Side-chain substitutions in an antibody Fv against a DUF1488 protein

The target is a DUF1488 domain-containing protein from Ancylobacter.

Target sequence: MTLHHSAKPPEDINDRKAIRFFFRGDEDIVECLVGWDALERLENSPLDSRADRMARFEQHRLLIEAAALRKMEKASTDERPLTLDAQDVLEGPVA

Starting Fv, with the heavy and light chains each numbered sequentially: VH: QVQLVQSGAEVKKPGSSVKVSCKASGGTLSSSAIHWVRQAPGQGLEWIGRIEPDDGETDYNQKFKGRATITADKSTSTAYMELSSLRSEDTAVYYCARLSLTRTSDGYYWGQGTLVTVSS VL: QIQLTQSPSSLSASVGDRVTITCSASSSILAVYWYQQKPGKAPKAWIYYTSNLESGVPSRFSGSGSGTDYTLTISSLQPEDFATYYCQQAKGGTLTFGGGTKVEIK

This is the structural model for those sequences.
Amino acid sequence: MTLHHSAKPPEDINDRKAIRFFFRGDEDIVECLVGWDALERLENSPLDSRADRMARFEQHRLLIEAAALRKMEKASTDERPLTLDAQDVLEGPVA
Amino acid sequence: QVQLVQSGAEVKKPGSSVKVSCKASGGTLSSSAIHWVRQAPGQGLEWIGRIEPDDGETDYNQKFKGRATITADKSTSTAYMELSSLRSEDTAVYYCARLSLTRTSDGYYWGQGTLVTVSS
Amino acid sequence: QIQLTQSPSSLSASVGDRVTITCSASSSILAVYWYQQKPGKAPKAWIYYTSNLESGVPSRFSGSGSGTDYTLTISSLQPEDFATYYCQQAKGGTLTFGGGTKVEIK
């Protein structure tokens, strides 16, 4: 199932070393990048194929989207794409 | 059991090119990256680059960009590394390797190495 | 561009000694991988993701570290441990290797 806002499906982008995905904000769709390093740190285990990177992204997608929301709320950033690194995805719970 | 079998030793003159092959024997190239690493005599290991065989995506050590070309042919289960504009400091054993597969029965594999000697 | 500095570059120790090899990164990295190489042979994967022993690696080997500082330890050196050990990192999809530590048995 594609995203309900006609956003493109997630895409592994080699020259960015990241997966691009689209996250629904209040009234906007936000273009995001989650780095390969962040995906690796989510399970402390290496990734060396597109299939494995995409699978780990899908398995942790809700956590990654929560990290994107936290980063948007915490910073007054107009940065696009919104970039998530290992620290962003591993940042502790808000409560 | 899959093995990575490399082409034989080569002697080259400065300014020429070399192309080393790396064939998966007893299986096929997997989707996981094939890396190329070299080791000059008496020296340490140096990463050249990698290729993901399914889609041909490559990445290179910046030192070798412009001189190294890594390719793969899935139909023959063979990866290749070509290094151009050879110099004497390119004399080394060149390895292909699967470095990132962990915790599977396939494990890590290194080819046997290919000695490339660059001399006048 | 991350540099890995191994220390020492070589060492000589007796059977039964505790041996520690360090690997220091020029900036923070995710993990290190350790390889054992004997003369005339390709390197063997030894420790993956900092602390996990590869299959068949004796339990006298251990790895630890985080950030920029990582170690490989041999708790009781054995004659078959004579080799050169390399650390490696892969942050950002680019690999670098340490310069190696040659371990010699007295």

All structures and changes in binding described here come from computational prediction, and none from laboratory measurement.

The first mutant, light L30F, is predicted to bind worse than the starting design, which remains the incumbent. Light L30, in CDR-L1, rests against D37, E40 and R41 on a target helix. With phenylalanine there, the Fv cannot be placed reliably on the target. A large, rigid ring is plausibly a poor match for this charged surface.

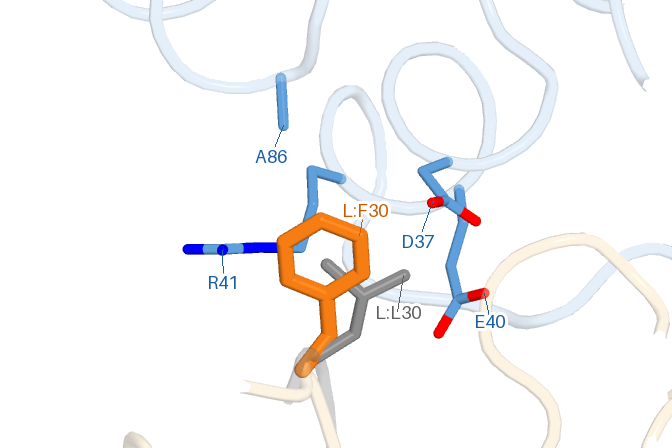
Light L30F is shown with target D37, E40, R41 and A86, with the old side chain gray, the new one orange and target residues blue. Each close-up shows one of several predicted models, with close polar atoms joined by dashes; the description keeps to bonds found in a majority of the models.

With light K91E, predicted binding is far worse. The CDR-L3 lysine lies against target D37, and the mutant yields no dependable complex. The substitution would bring a negative charge close to that aspartate, so repulsion is a likely cause.

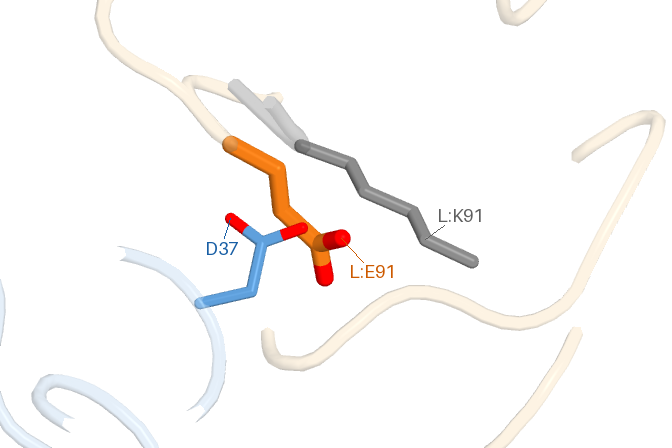
Light K91E is overlaid on the incumbent's pose beside target D37.

Heavy A33S is predicted to bind worse, though with some doubt. This CDR-H1 alanine makes a backbone-to-backbone hydrogen bond with target D48. Serine keeps that bond, packs against D48 and adds a side-chain bond to its backbone. Elsewhere, heavy S31 gains a bond to target S49, and heavy E57 replaces heavy T58 in bonding to target N14. These contacts do not explain the probable decline, and alanine stays.

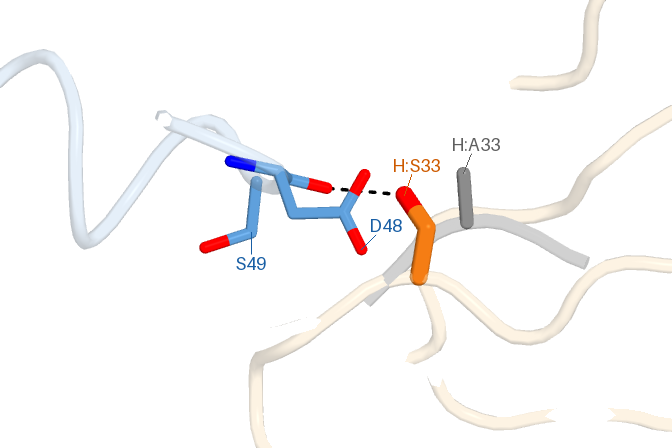
Heavy A33S is shown with target D48 and S49.

Light L30N is predicted to bind better and becomes the incumbent. Where leucine only packed against the helix, asparagine hydrogen-bonds to target E40 and the backbone of target D37, while still resting on target R41. The bond from heavy T58 to target N14 is lost. A compact amide seems to suit this spot because it supplies polar partners that neither leucine nor phenylalanine can offer.

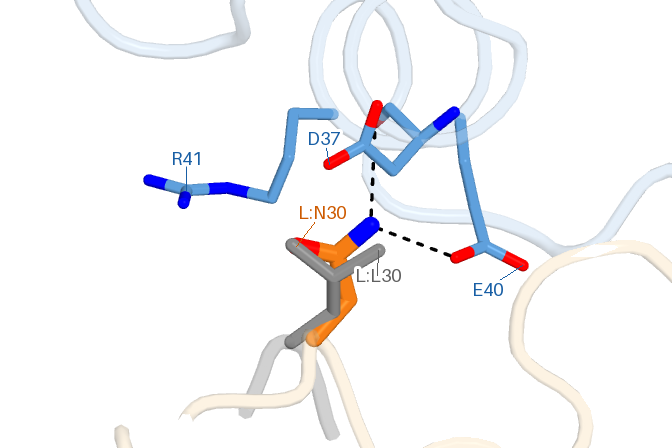
Light L30N is shown with target D37, E40 and R41.

Made on this new background, heavy D59N gives far worse predicted binding. In the incumbent, the CDR-H2 aspartate hydrogen-bonds to target N14 and forms a salt bridge with target K17. Asparagine keeps the hydrogen bond but loses the bridge, and heavy R50 no longer sits near the like-charged K17. Because aspartate and asparagine are almost the same shape, the comparison points to the negative charge as the feature that matters.

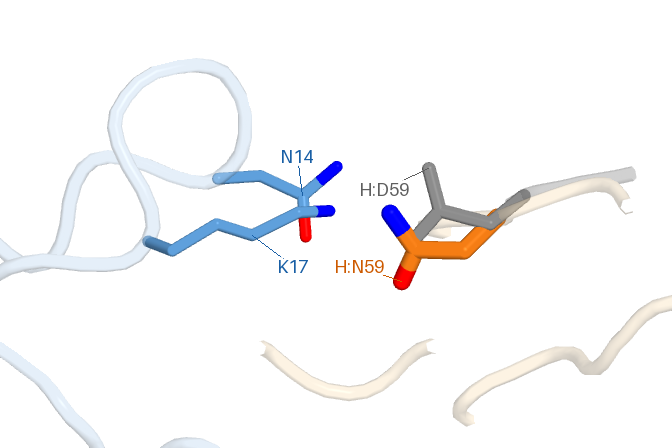
Heavy D59N is shown with target N14 and K17.

The mutant heavy D55N + light Y49N + light K91R is predicted to bind far worse, and its new contacts cannot be assigned with confidence. It removes the charge with which heavy D55 in CDR-H2 pairs with target R50, and the CDR-L2 ring that covers target E40, N44, S45 and P46. It also puts a bulkier cation beside target D37. Any of these changes could contribute.

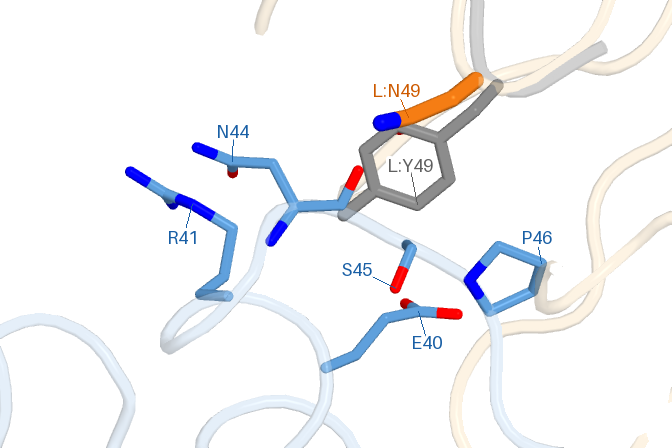
Light Y49N is overlaid on the incumbent's pose with target E40, R41, N44, S45 and P46.

For light N30K, the prediction is far worse binding, with no reliable docked arrangement. Lysine might seem a natural partner for target D37 and E40, but target R41 borders the same site. A long cation may be repelled by that arginine, or may fail to reproduce the close hydrogen bonds of asparagine, which is retained.

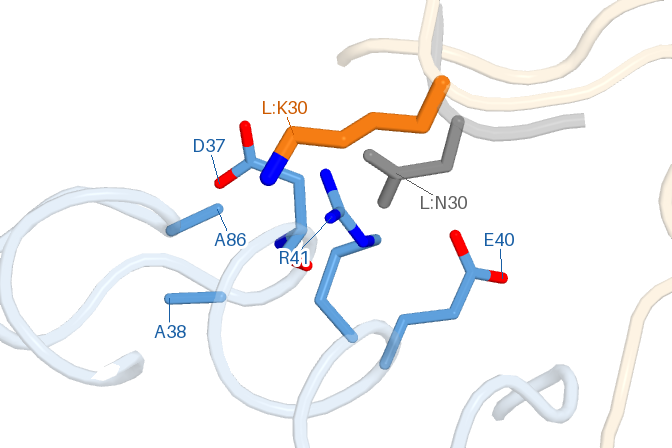
Light N30K is overlaid on the incumbent's pose with target D37, A38, E40, R41 and A86.

Heavy D55R + heavy D59K + heavy L99F is predicted to bind far worse and gives no trustworthy complex. The original aspartates pair with target R50 and K17, respectively, so reversing their charges would set positive against positive. Phenylalanine may also crowd the place where heavy L99, in CDR-H3, meets target P46 and D48. Repulsion fits the result for heavy D59N, although the effects cannot be separated here.

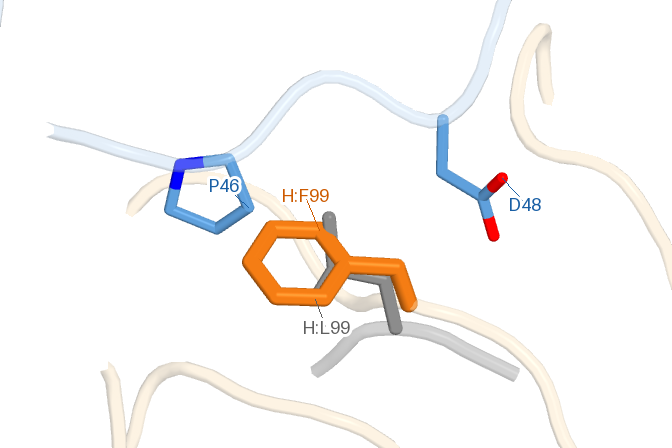
Heavy L99F is overlaid on the incumbent's pose with target P46 and D48.

Combining heavy S30I + heavy A33K + light Y49R leads to far worse predicted binding and leaves the placement of the Fv uncertain. In the incumbent, heavy S30 of CDR-H1 only grazes target S49, heavy A33 bonds to the backbone of target D48, and light Y49 lies across target E40, N44, S45 and P46. Crowding by lysine and loss of the aromatic surface are both reasonable explanations, but neither is tested alone.

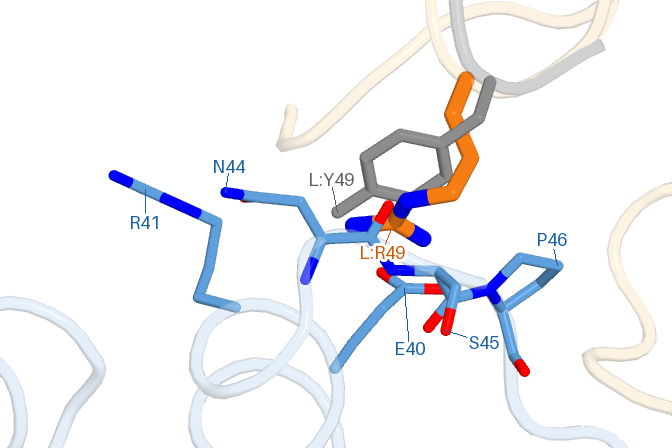
Light Y49R is overlaid on the incumbent's pose with target E40, R41, N44, S45 and P46.

Heavy S31L + light G92L + light G93H is predicted to bind far worse. Heavy L31 loses the backbone hydrogen bond to target S49, and light L92, in CDR-L3, trades a backbone bond to target K17 for packing. Light H93 reaches much farther than glycine did, touching target W36, L47, D48 and R53 and hydrogen-bonding to R53 and the L47 backbone. Added contacts thus need not improve a design. The lost backbone bonds may matter more, or the loop may need conformations that glycine adopts most easily.

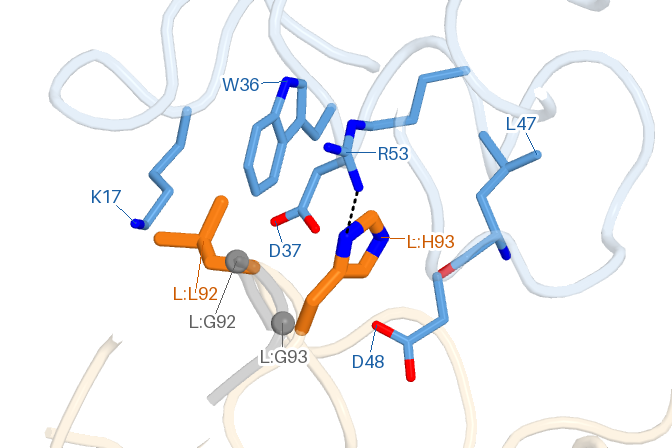
Light G93H and light G92L are shown with target K17, W36, D37, L47, D48 and R53.

Heavy D106S improves predicted binding, and the new incumbent carries it alongside light N30. The CDR-H3 aspartate packed against target P46, whereas serine has no persistent contact with the target. Meanwhile, light Y49 gains a hydrogen bond to target E40. A carboxylate is costly to shield from water and finds no compensating charge on proline, so removing it may relieve an unfavorable contact.

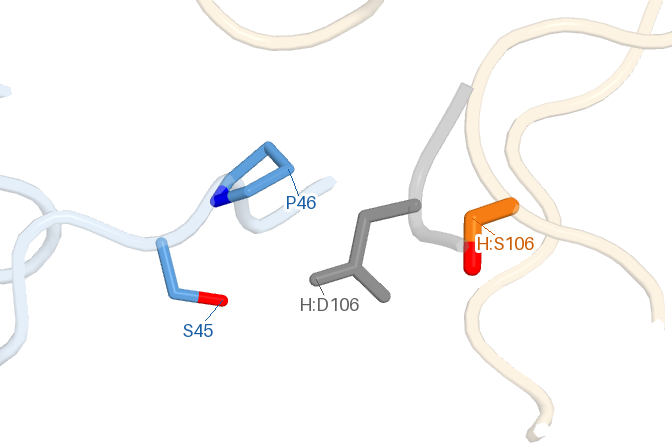
Heavy D106S is shown with target S45 and P46.

The mutant heavy S31N + heavy P53A + heavy L101R is predicted to bind better, and all three substitutions pass into the incumbent. In CDR-H3, leucine's packing on target P46 gives way to a salt bridge between arginine and target D52. Heavy S31 only brushed the target in the preceding incumbent, while heavy N31 packs on target A51 and bonds through its backbone to target S49. Heavy position 53, in CDR-H2, makes no lasting contact as either residue.

The surroundings also shift. Heavy A33 and H35 gain packing on target D48, which loses its backbone bond to heavy A33 and its salt bridge to heavy R50, and heavy D59 stops bonding to target N14. The new charge pair is an attractive explanation for the gain, but the credit belongs to the set.

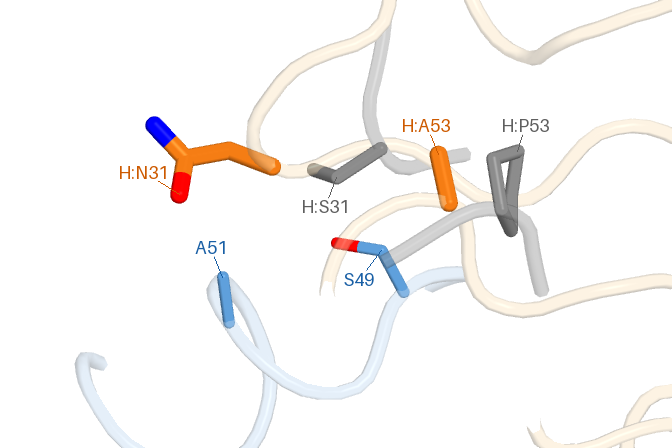
Heavy S31N and heavy P53A are shown with target S49 and A51.

Against this incumbent, heavy S32R + heavy L99H + light N30L is predicted to bind worse. Heavy position 32, in CDR-H1, hardly reaches target S49 with either side chain. Heavy H99 keeps contact with target P46 and D48 but loses target L47, and light Y33 comes away from P46. Light L30 gives up the hydrogen bonds to target D37 and E40. The decline agrees with the earlier preference for asparagine there, though the other substitutions may share in it.

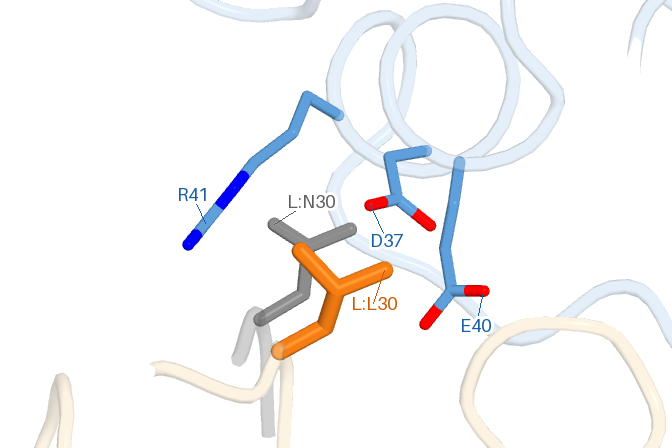
Light N30L is shown with target D37, E40 and R41.

Heavy E52Q worsens predicted binding. The CDR-H2 glutamate packs on target S49 and R50, bonds to the backbone of that arginine and forms a salt bridge with target R53. Glutamine keeps the backbone bond and adds another to target D48, but loses the packing and the bridge. Heavy Y108 also loses its bond to D48. As at heavy position 59, a neutral amide appears unable to stand in for the acid.

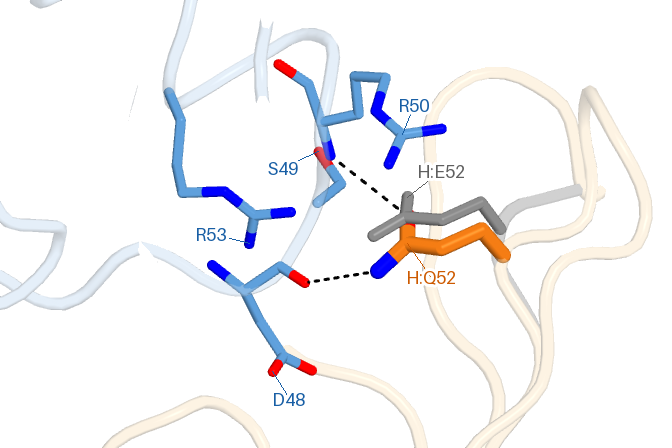
Heavy E52Q is shown with target D48, S49, R50 and R53.

With heavy E52T + light Y49S + light K91Y, the Fv is predicted to bind far worse, and no credible complex emerges. Threonine cannot maintain the salt bridge to target R53, nor can tyrosine maintain the one that light K91 now makes with target D37. Serine lacks the ring that covered target E40, N44, S45 and P46. The individual costs are unresolved, and the incumbent stands.

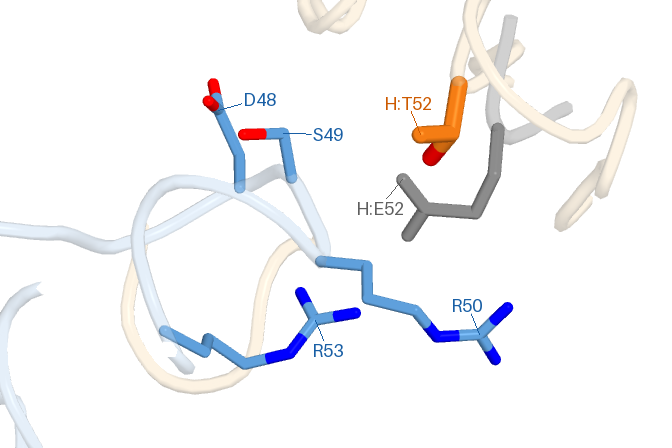
Heavy E52T is overlaid on the incumbent's pose with target D48, S49, R50 and R53.

The best design of the series carries heavy S31N + heavy P53A + heavy L101R + heavy D106S + light L30N, and it is predicted to bind far better than the start.

Its sequence: VH: QVQLVQSGAEVKKPGSSVKVSCKASGGTLSNSAIHWVRQAPGQGLEWIGRIEADDGETDYNQKFKGRATITADKSTSTAYMELSSLRSEDTAVYYCARLSRTRTSSGYYWGQGTLVTVSS VL: QIQLTQSPSSLSASVGDRVTITCSASSSINAVYWYQQKPGKAPKAWIYYTSNLESGVPSRFSGSGSGTDYTLTISSLQPEDFATYYCQQAKGGTLTFGGGTKVEIK

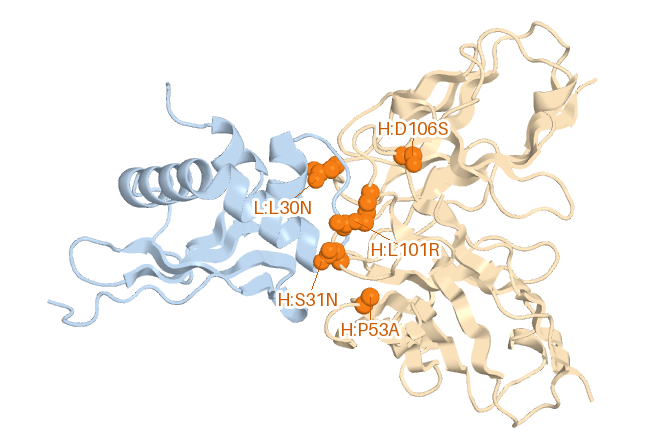
The final complex is shown with the target pale blue, the binder pale orange and the side chains that differ from the start as orange spheres.

For this target, the predictions favor charges matched to local partners. Acids at heavy 52 and 59 face target R53 and K17, and each fares worse as its amide. Heavy D55 and E57 pair with target R50, while light K91 and heavy R101 answer target D37 and D52. Of these four, only light K91 is tested alone. At light 30, against target D37, E40 and R41, asparagine is preferred to leucine, phenylalanine or lysine.

Along the target loop from N44 to S49, the favored design uses the rings of light Y33, light Y49, heavy H35 and heavy Y108, together with leucine at heavy 99, a small alanine at heavy 33 and a backbone bond from heavy N31. Support for these comes mostly from modelled contacts and combined mutants. The predictions argue against neutralizing or reversing the paired charges and against an acid at heavy 106, beside target P46. More tentatively, they discourage removing the ring at light 49 or replacing the glycines at light 92 and 93 with bulky residues.